# Nanobody mutations against a Phanerochaetaceae DRBM domain-containing protein

The target was a DRBM domain-containing protein from Phanerochaetaceae, possibly a single domain of it.

Target sequence: MAEPTHWRLQLNNLLQISWGVHSLRWEQSQTGSQHSSPWVAVAFIQNVEWGRGQAHSLGAAKEEAARVAYRALYRHLYHVDP

Starting nanobody, numbered sequentially along the chain: QVQLQESGGGLVQAGGSLRLSCAASGSTDSINIMGWYRQAPGKEREFVAAITSGGRTNYADSVKGRFTISRDNAKNTVYLQMNSLKPEDTAVYYCAVLKNPPNLEIYWGQGTQVTVSS

Predicted structure:
């Protein structure tokens, strides 16, 4: 099965039909300059960490964090994996 | 590409019941999640209930035990049975649909008014 893209959009859509997109906030940081994947992004939903990603760019880190958060939120809401 | 038509709203006394329906038409293959939202005057739209194609449900705390969501996959129709209605349930109720990837849009209906009098 081809892996879906646009995980941030998918997470936003799932939140719009559940807890509301306003419940989502992001924190990001950059690790040491010599790291091959220096960007870290963390998705917080209702002030709790739901996903974390690290990648070569902030966008890619956010996509990975959103993938993790989406899968966790979906399972929480519907009791099955998406 | 998906059109949604809500029906079943109206005026009802507190303690009463209503059943809302929302029929999806157009490109209805791969519908994943169907749900209901509501918006009272001066407030933000809020989640009410949602149901997956496999029948798994999720409800807002404010409606648990009073509202029941269901769907008929063959008709691409979602229902909301609203029992023990309170004046606080007064709002425009909107149907929403999310299809499976690669379609990443949320489709919204135009809404149906529910008014609960005391």
């Amino acid at each position: 099965m081809a892996e879906p893209t646009h995980w941030r959009l998918q997470l936003n859509n799932l939140l719009q039909i559940s807890w509301g997109v306003h419940s989502l906030r992001w924190e990001q940081s950059q690790t040491g300059s010599q790291h091959s994947s220096p960007w870290v992004a963390v998705a917080f939903i209702q002030n709790v960490e739901w996903g974390r990603g690290q990648a070569h760019s902030l966008g890619a880190a956010k996509e990975e964090a959103a993938r993790v958060a989406y899968r966790a939120l979906y399972r929480h809401l519907y009791h099955v994996d998406p | 590409q998906v059109q949604l038509q809500e029906s079943g709203g109206g005026l009802v006394q507190a303690g009463g019941s209503l059943r809302l329906s929302c029929a999806a038409s157009g490109s209805t293959d791969s519908i994943n999640i169907m749900g209901w939202y509501r918006q009272a005057p001066g407030k933000e739209r809020e989640f009410v209930a949602a149901i997956t194609s496999g029948g798994r449900t999720n409800y807002a705390d404010s409606v648990k035990g009073r509202f029941t969501i269901s769907r008929d996959n063959a008709k691409n129709t979602v229902y909301l049975q609203m029992n023990s209605l309170k004046p606080e349930d007064t709002a425009v109720y909107y149907c929403a649909v999310l299809k499976n990837p690669p379609n990443l849009e949320i489709y919204w209906g135009q809404g149906t008014q529910v008014t609960v009098s005391s």

All structures and outcomes described here were predicted by computation, and none was measured in an experiment.

## T52G/P101K/I106P

The nanobody mutant T52G/P101K/I106P ranked lower than the starting design, the initial running best. It removed a CDR2 side chain and exchanged one CDR3 proline for another further along, changes that can alter loop shape. Neither design could be placed reliably on the target, so contacts offered no explanation.

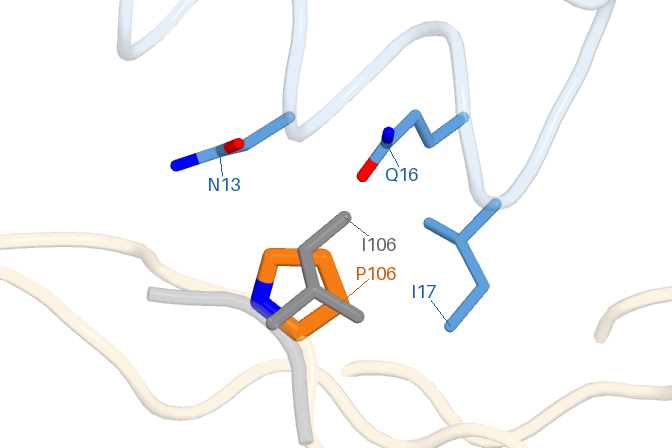
I106P beside target N13, Q16 and I17, with the old side chain gray, the new one orange and the target's residues blue. In every panel, a dashed line is a polar contact in that particular model; the text follows the consensus of the predictions, so the two can differ.

## I33R/R56D/I106L

I33R/R56D/I106L underperformed the starting design in silico. The mutations put a positive charge in CDR1, reversed one in CDR2 and shifted a side-chain branch in CDR3. The binding mode remained uncertain, leaving the cause unknown.

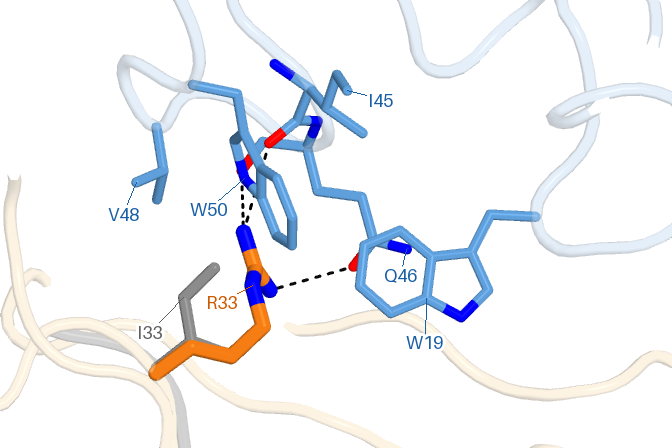
I33R near target W19, I45 and W50, with the old binder laid onto the new pose.

## R56P/L98R

R56P/L98R was predicted to be damaging. Proline restricted the CDR2 backbone and arginine replaced a hydrophobic CDR3 residue, but without a dependable complex neither could be tied to the decline.

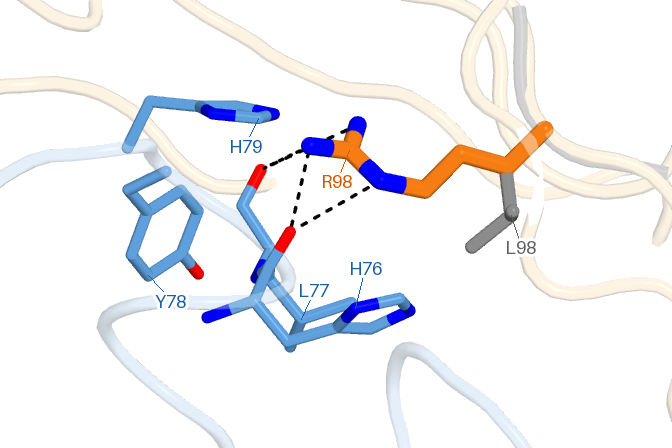
L98R near target H76, L77 and Y78, with the old binder laid onto the new pose.

## N32D/T52S/N58D

N32D/T52S/N58D also ranked below the start. It added negative charge to CDR1 and CDR2 and took a methyl group from position 52, with no credible interface emerging.

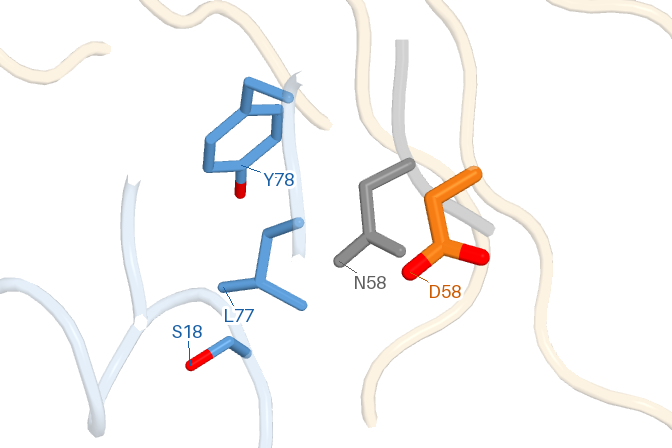
N58D beside target S18, L77 and Y78.

## T52G/R56K

The CDR2 pair T52G/R56K was expected to hurt. Lysine preserved the charge at position 56 while glycine loosened the loop, and the nanobody's placement stayed unresolved.

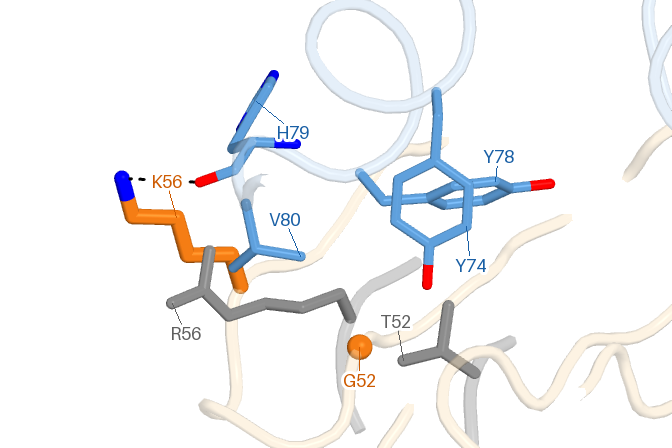
R56K and T52G beside target Y74, Y78, H79 and V80.

## N58Y/L104G

N58Y/L104G underperformed in silico. CDR2 gained an aromatic ring and CDR3 lost a leucine side chain, but there were no trustworthy contacts to interpret.

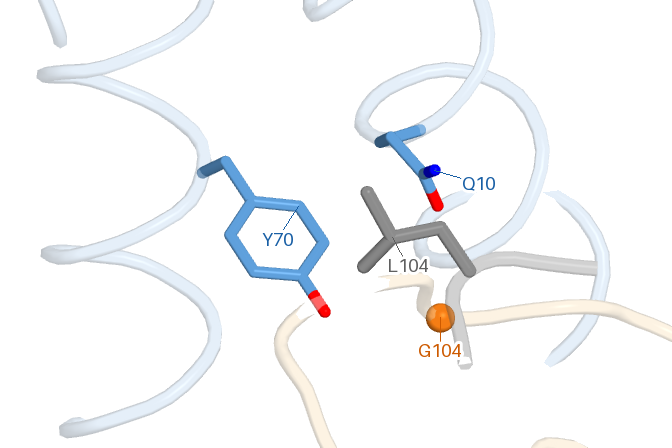
L104G near target Q10 and Y70, with the old binder laid onto the new pose.

## I33P/N58L

I33P/N58L ranked lower, and the starting design remained the running best. Constraining CDR1 while making CDR2 more hydrophobic did not settle the nanobody on any site.

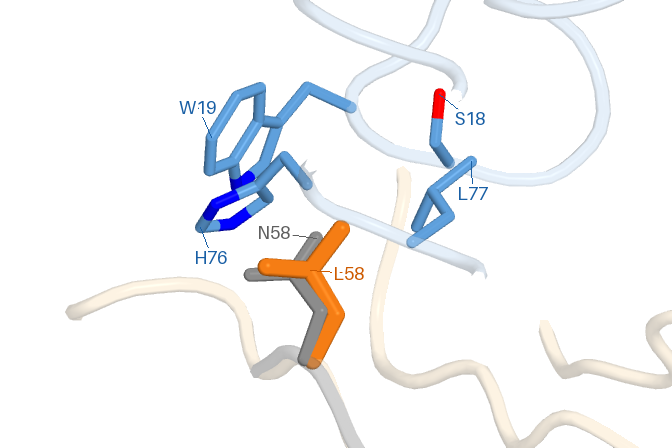
N58L near target S18, W19 and L77, with the old binder laid onto the new pose.

## R56N/I106V

R56N/I106V outperformed the start by a wide margin in silico and became the running best. A well-defined complex appeared. In CDR2, N56 rested against target Y78 and V80, while V106 in CDR3 met N13, Q16 and I17 on a target helix.

Both new side chains were smaller, and asparagine also removed a charge, which may have let the loops sit closer. Their separate contributions could not be distinguished.

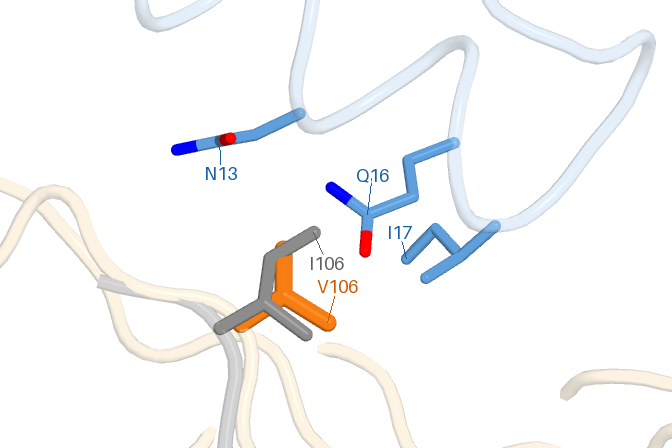
I106V beside target N13, Q16 and I17.

## N56T/N58F

N56T/N58F was predicted to be severely damaging, and the defined binding mode disappeared. The CDR2 asparagines had touched target Y78 and V80 (from N56) and L77 and Y78 (from N58). Although this patch was largely hydrophobic, branched threonine and a rigid phenyl ring may have fitted it poorly.

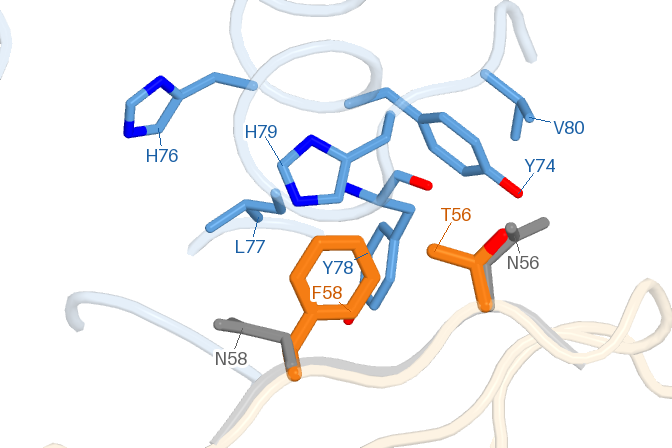
N58F and N56T near target L77, Y78 and V80, with the mutant laid onto the earlier design's pose.

## N56V/E105T

N56V/E105T ranked far below the running best and could not be placed reliably. E105 in CDR3 had only grazed target N13, whereas N56 had engaged Y78 and V80. Position 56 was therefore the likelier cause: like threonine, valine branches next to the backbone and lacks asparagine's amide.

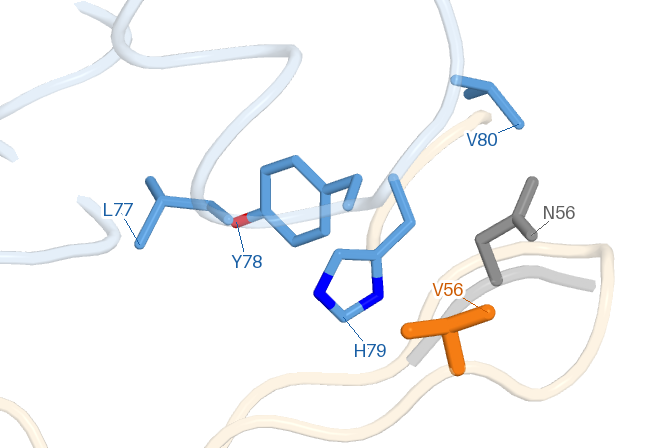
N56V beside target L77, Y78, H79 and V80.

## L98I/P102R

The CDR3 mutations L98I/P102R were expected to hurt greatly, and the complex again became uncertain. L98 had lain against target N13 and I17, a fit that isoleucine's different branching could have spoiled. P102 had no persistent target contact, but its ring may have held the loop in shape.

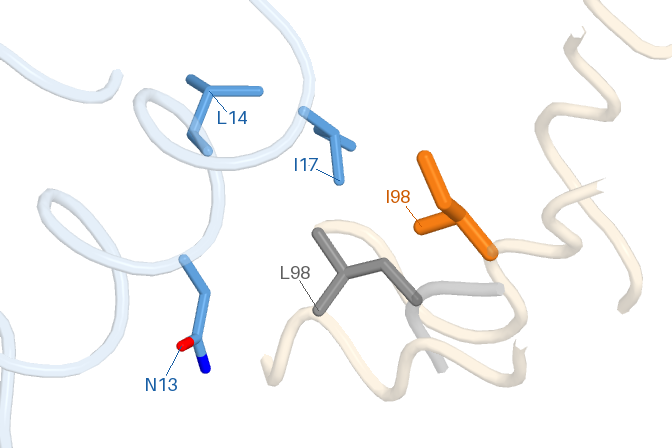
L98I beside target N13, L14 and I17.

## T52W/E105L

T52W/E105L underperformed badly in silico, leaving no dependable pose. T52 had sat against target Y78, where tryptophan's double ring may have been too bulky. Leucine at the marginal contact between position 105 and target N13 could also have contributed.

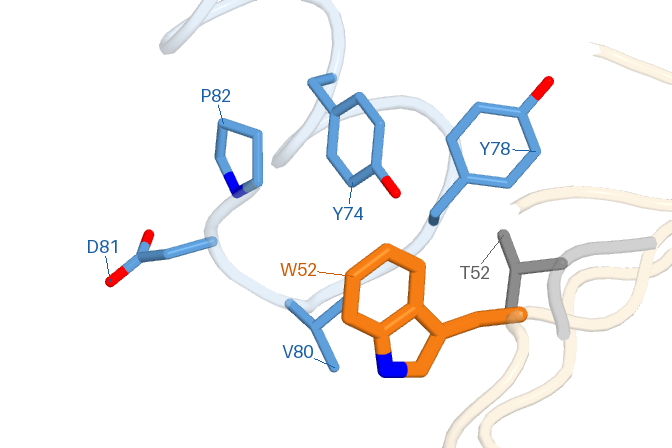
T52W beside target Y74, Y78 and V80.

## T52I/L104A

T52I/L104A ranked higher and was carried forward as the running best. I52 kept the contact with target Y78 and extended to Y74, plausibly because a moderate aliphatic side chain suited these rings. In CDR3, A104 gave up leucine's contacts with target H6 and Q10 but retained L9 and a backbone hydrogen bond to N13.

Elsewhere, nanobody N56 gained a hydrogen bond to the backbone of target Y78, P101 met target Q10, and the P102 backbone hydrogen-bonded to that glutamine. The loops appeared to have resettled, though neither mutation could be credited alone.

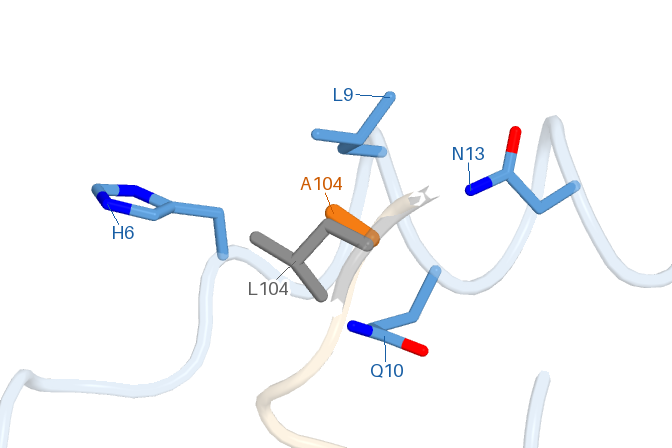
L104A beside target H6, L9, Q10 and N13.

## I33M/V106L

I33M/V106L was predicted to be strongly damaging. In CDR1, methionine kept isoleucine's contacts with target I17, Y74 and Y78 and added L14. L106 touched target I17 as well as N13 and Q16, but framework W108 lost its hydrogen bond to target Q16. The longer side chains may have displaced the nanobody, and their added contacts did not bring a better result.

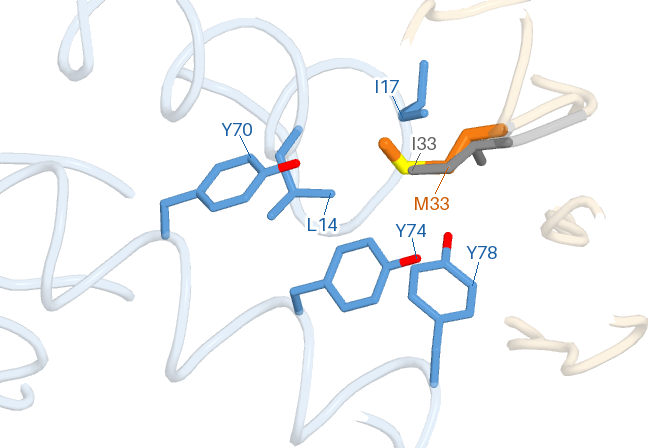
I33M beside target L14, I17, Y74 and Y78.

## I33T/N58Q

I33T/N58Q ranked much lower than the running best. T33 retained target I17 but lost Y74 and Y78, while Q58 retained target L77 but lost Y78. Withdrawal from the tyrosines was a plausible cause, since threonine offers less nonpolar surface than isoleucine.

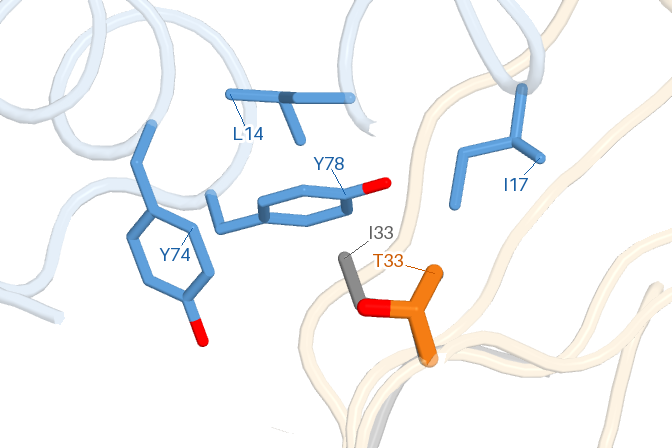
I33T beside target L14, I17, Y74 and Y78.

## A50I/N56S

A50I/N56S was expected to hurt substantially, and no reliable complex remained. Both CDR2 residues had touched target Y78. Isoleucine may have crowded a space suited to alanine, while the shorter serine may have been unable to reproduce N56's hydrogen bond to the target backbone.

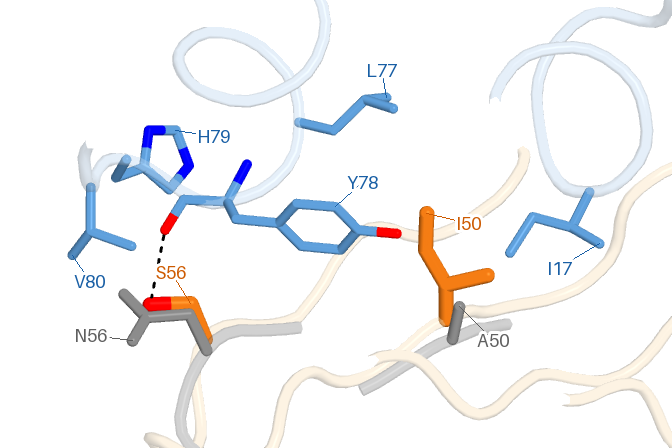
N56S and A50I beside target I17, L77, Y78 and V80.

## I33P/P101L

I33P/P101L underperformed heavily in silico. P33 kept target I17 and Y78 but lost Y74, and L101 touched target P4 instead of Q10 and Y70. Nanobody N58 left target L77 and Y78, and the P102 backbone bond to target Q10 disappeared.

A new hydrogen bond from nanobody N100 to target Y70 and a contact from V106 to target I17 did not compensate. Relocating a proline probably disturbed the arrangement of the loops.

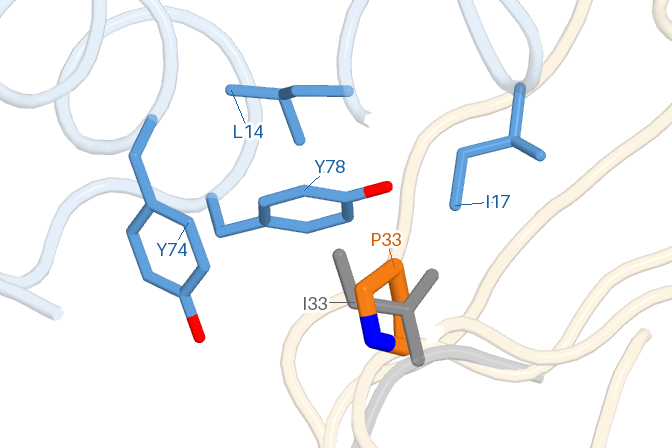
I33P beside target L14, I17, Y74 and Y78.

## I33L/L98I

I33L/L98I ranked far lower and lost the defined pose. I33 had bridged target I17, Y74 and Y78, and L98 had met N13 and I17. Because the swap preserved size and hydrophobicity, the result suggested that side-chain shape mattered around target I17.

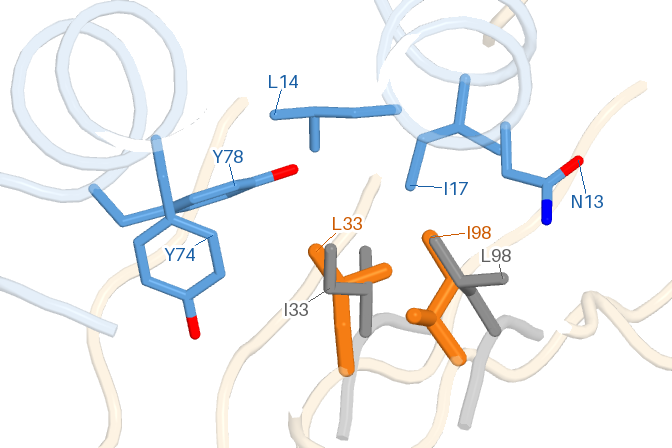
I33L and L98I beside target N13, I17, Y74 and Y78.

## N32D/N58R/E105G

N32D/N58R/E105G was predicted to be advantageous and became the running best. In CDR1, D32 kept the hydrogen bond to target Y74 and now also lay against it; a carboxylate is a good acceptor for a tyrosine hydroxyl. R58 preserved the contacts with target L77 and Y78 and reached S18, as its long, flexible chain might allow. G105, like the glutamate, only brushed target N13.

Nanobody L98 gained target L14, and V106 gained I17. Against this, P101 left target Y70, and the backbones of P102 and N103 lost their hydrogen bonds to target Q10. The gain could not be assigned to one mutation, and N32D had earlier been part of a lower-ranking mutant on the starting background.

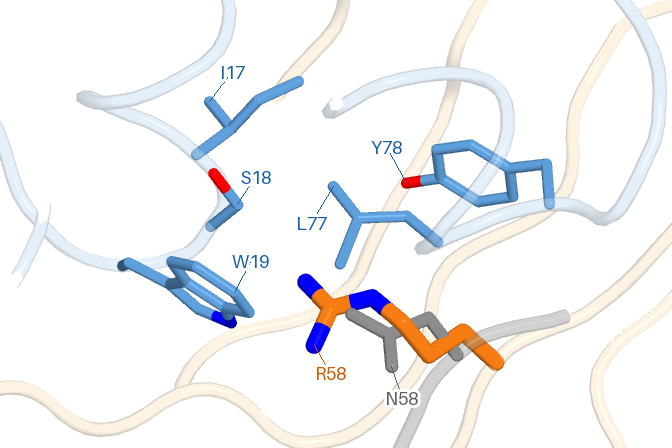
N58R beside target S18, L77 and Y78.

## The final design and the target's preferences

The best design overall carried N32D/T52I/R56N/N58R/L104A/E105G/I106V. It ranked far higher than the start and had a confidently predicted interface.

Final nanobody: QVQLQESGGGLVQAGGSLRLSCAASGSTDSIDIMGWYRQAPGKEREFVAAIISGGNTRYADSVKGRFTISRDNAKNTVYLQMNSLKPEDTAVYYCAVLKNPPNAGVYWGQGTQVTVSS

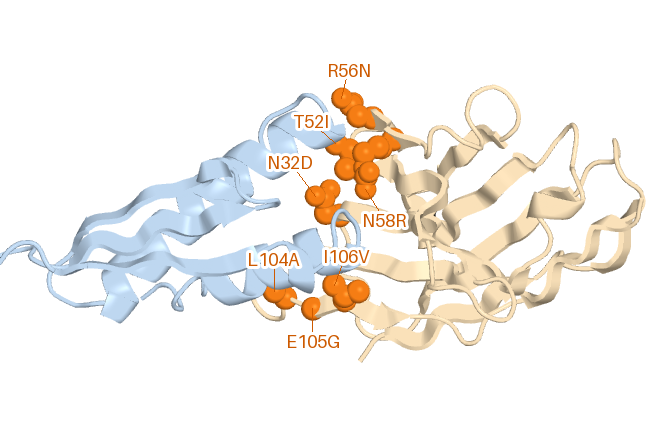
The whole final complex, with the target pale blue, the binder pale orange and the side chains that differ from the start as orange spheres.

The predictions favored close coverage of target I17, Y74 and Y78 by modestly sized nonpolar side chains. On the nanobody, I33 bridged these residues, I52 covered the tyrosines, and the small A50 sat against Y78. L98 and V106 fitted the target helix around N13 and I17, while P101 rested on Q10.

Polar residues were favored around this core. Nanobody D32 hydrogen-bonded to target Y74, N56 to the backbone of Y78, and framework Y37 and W108 to the I17 backbone and Q16, respectively. A long, flexible arginine at position 58 spanned target S18, L77 and Y78. Positions 104 and 105 accepted small residues.

Since mutations always came in combination, the cautions were inferences. The predictions argued against replacing nanobody I33, N56 or L98, even conservatively, against much greater bulk at positions 50 and 52, against leucine at 106, and against removing the CDR3 prolines. Overall, they favored precise shape and continued contact with the target's Y74 and Y78 over simply adding hydrophobic surface.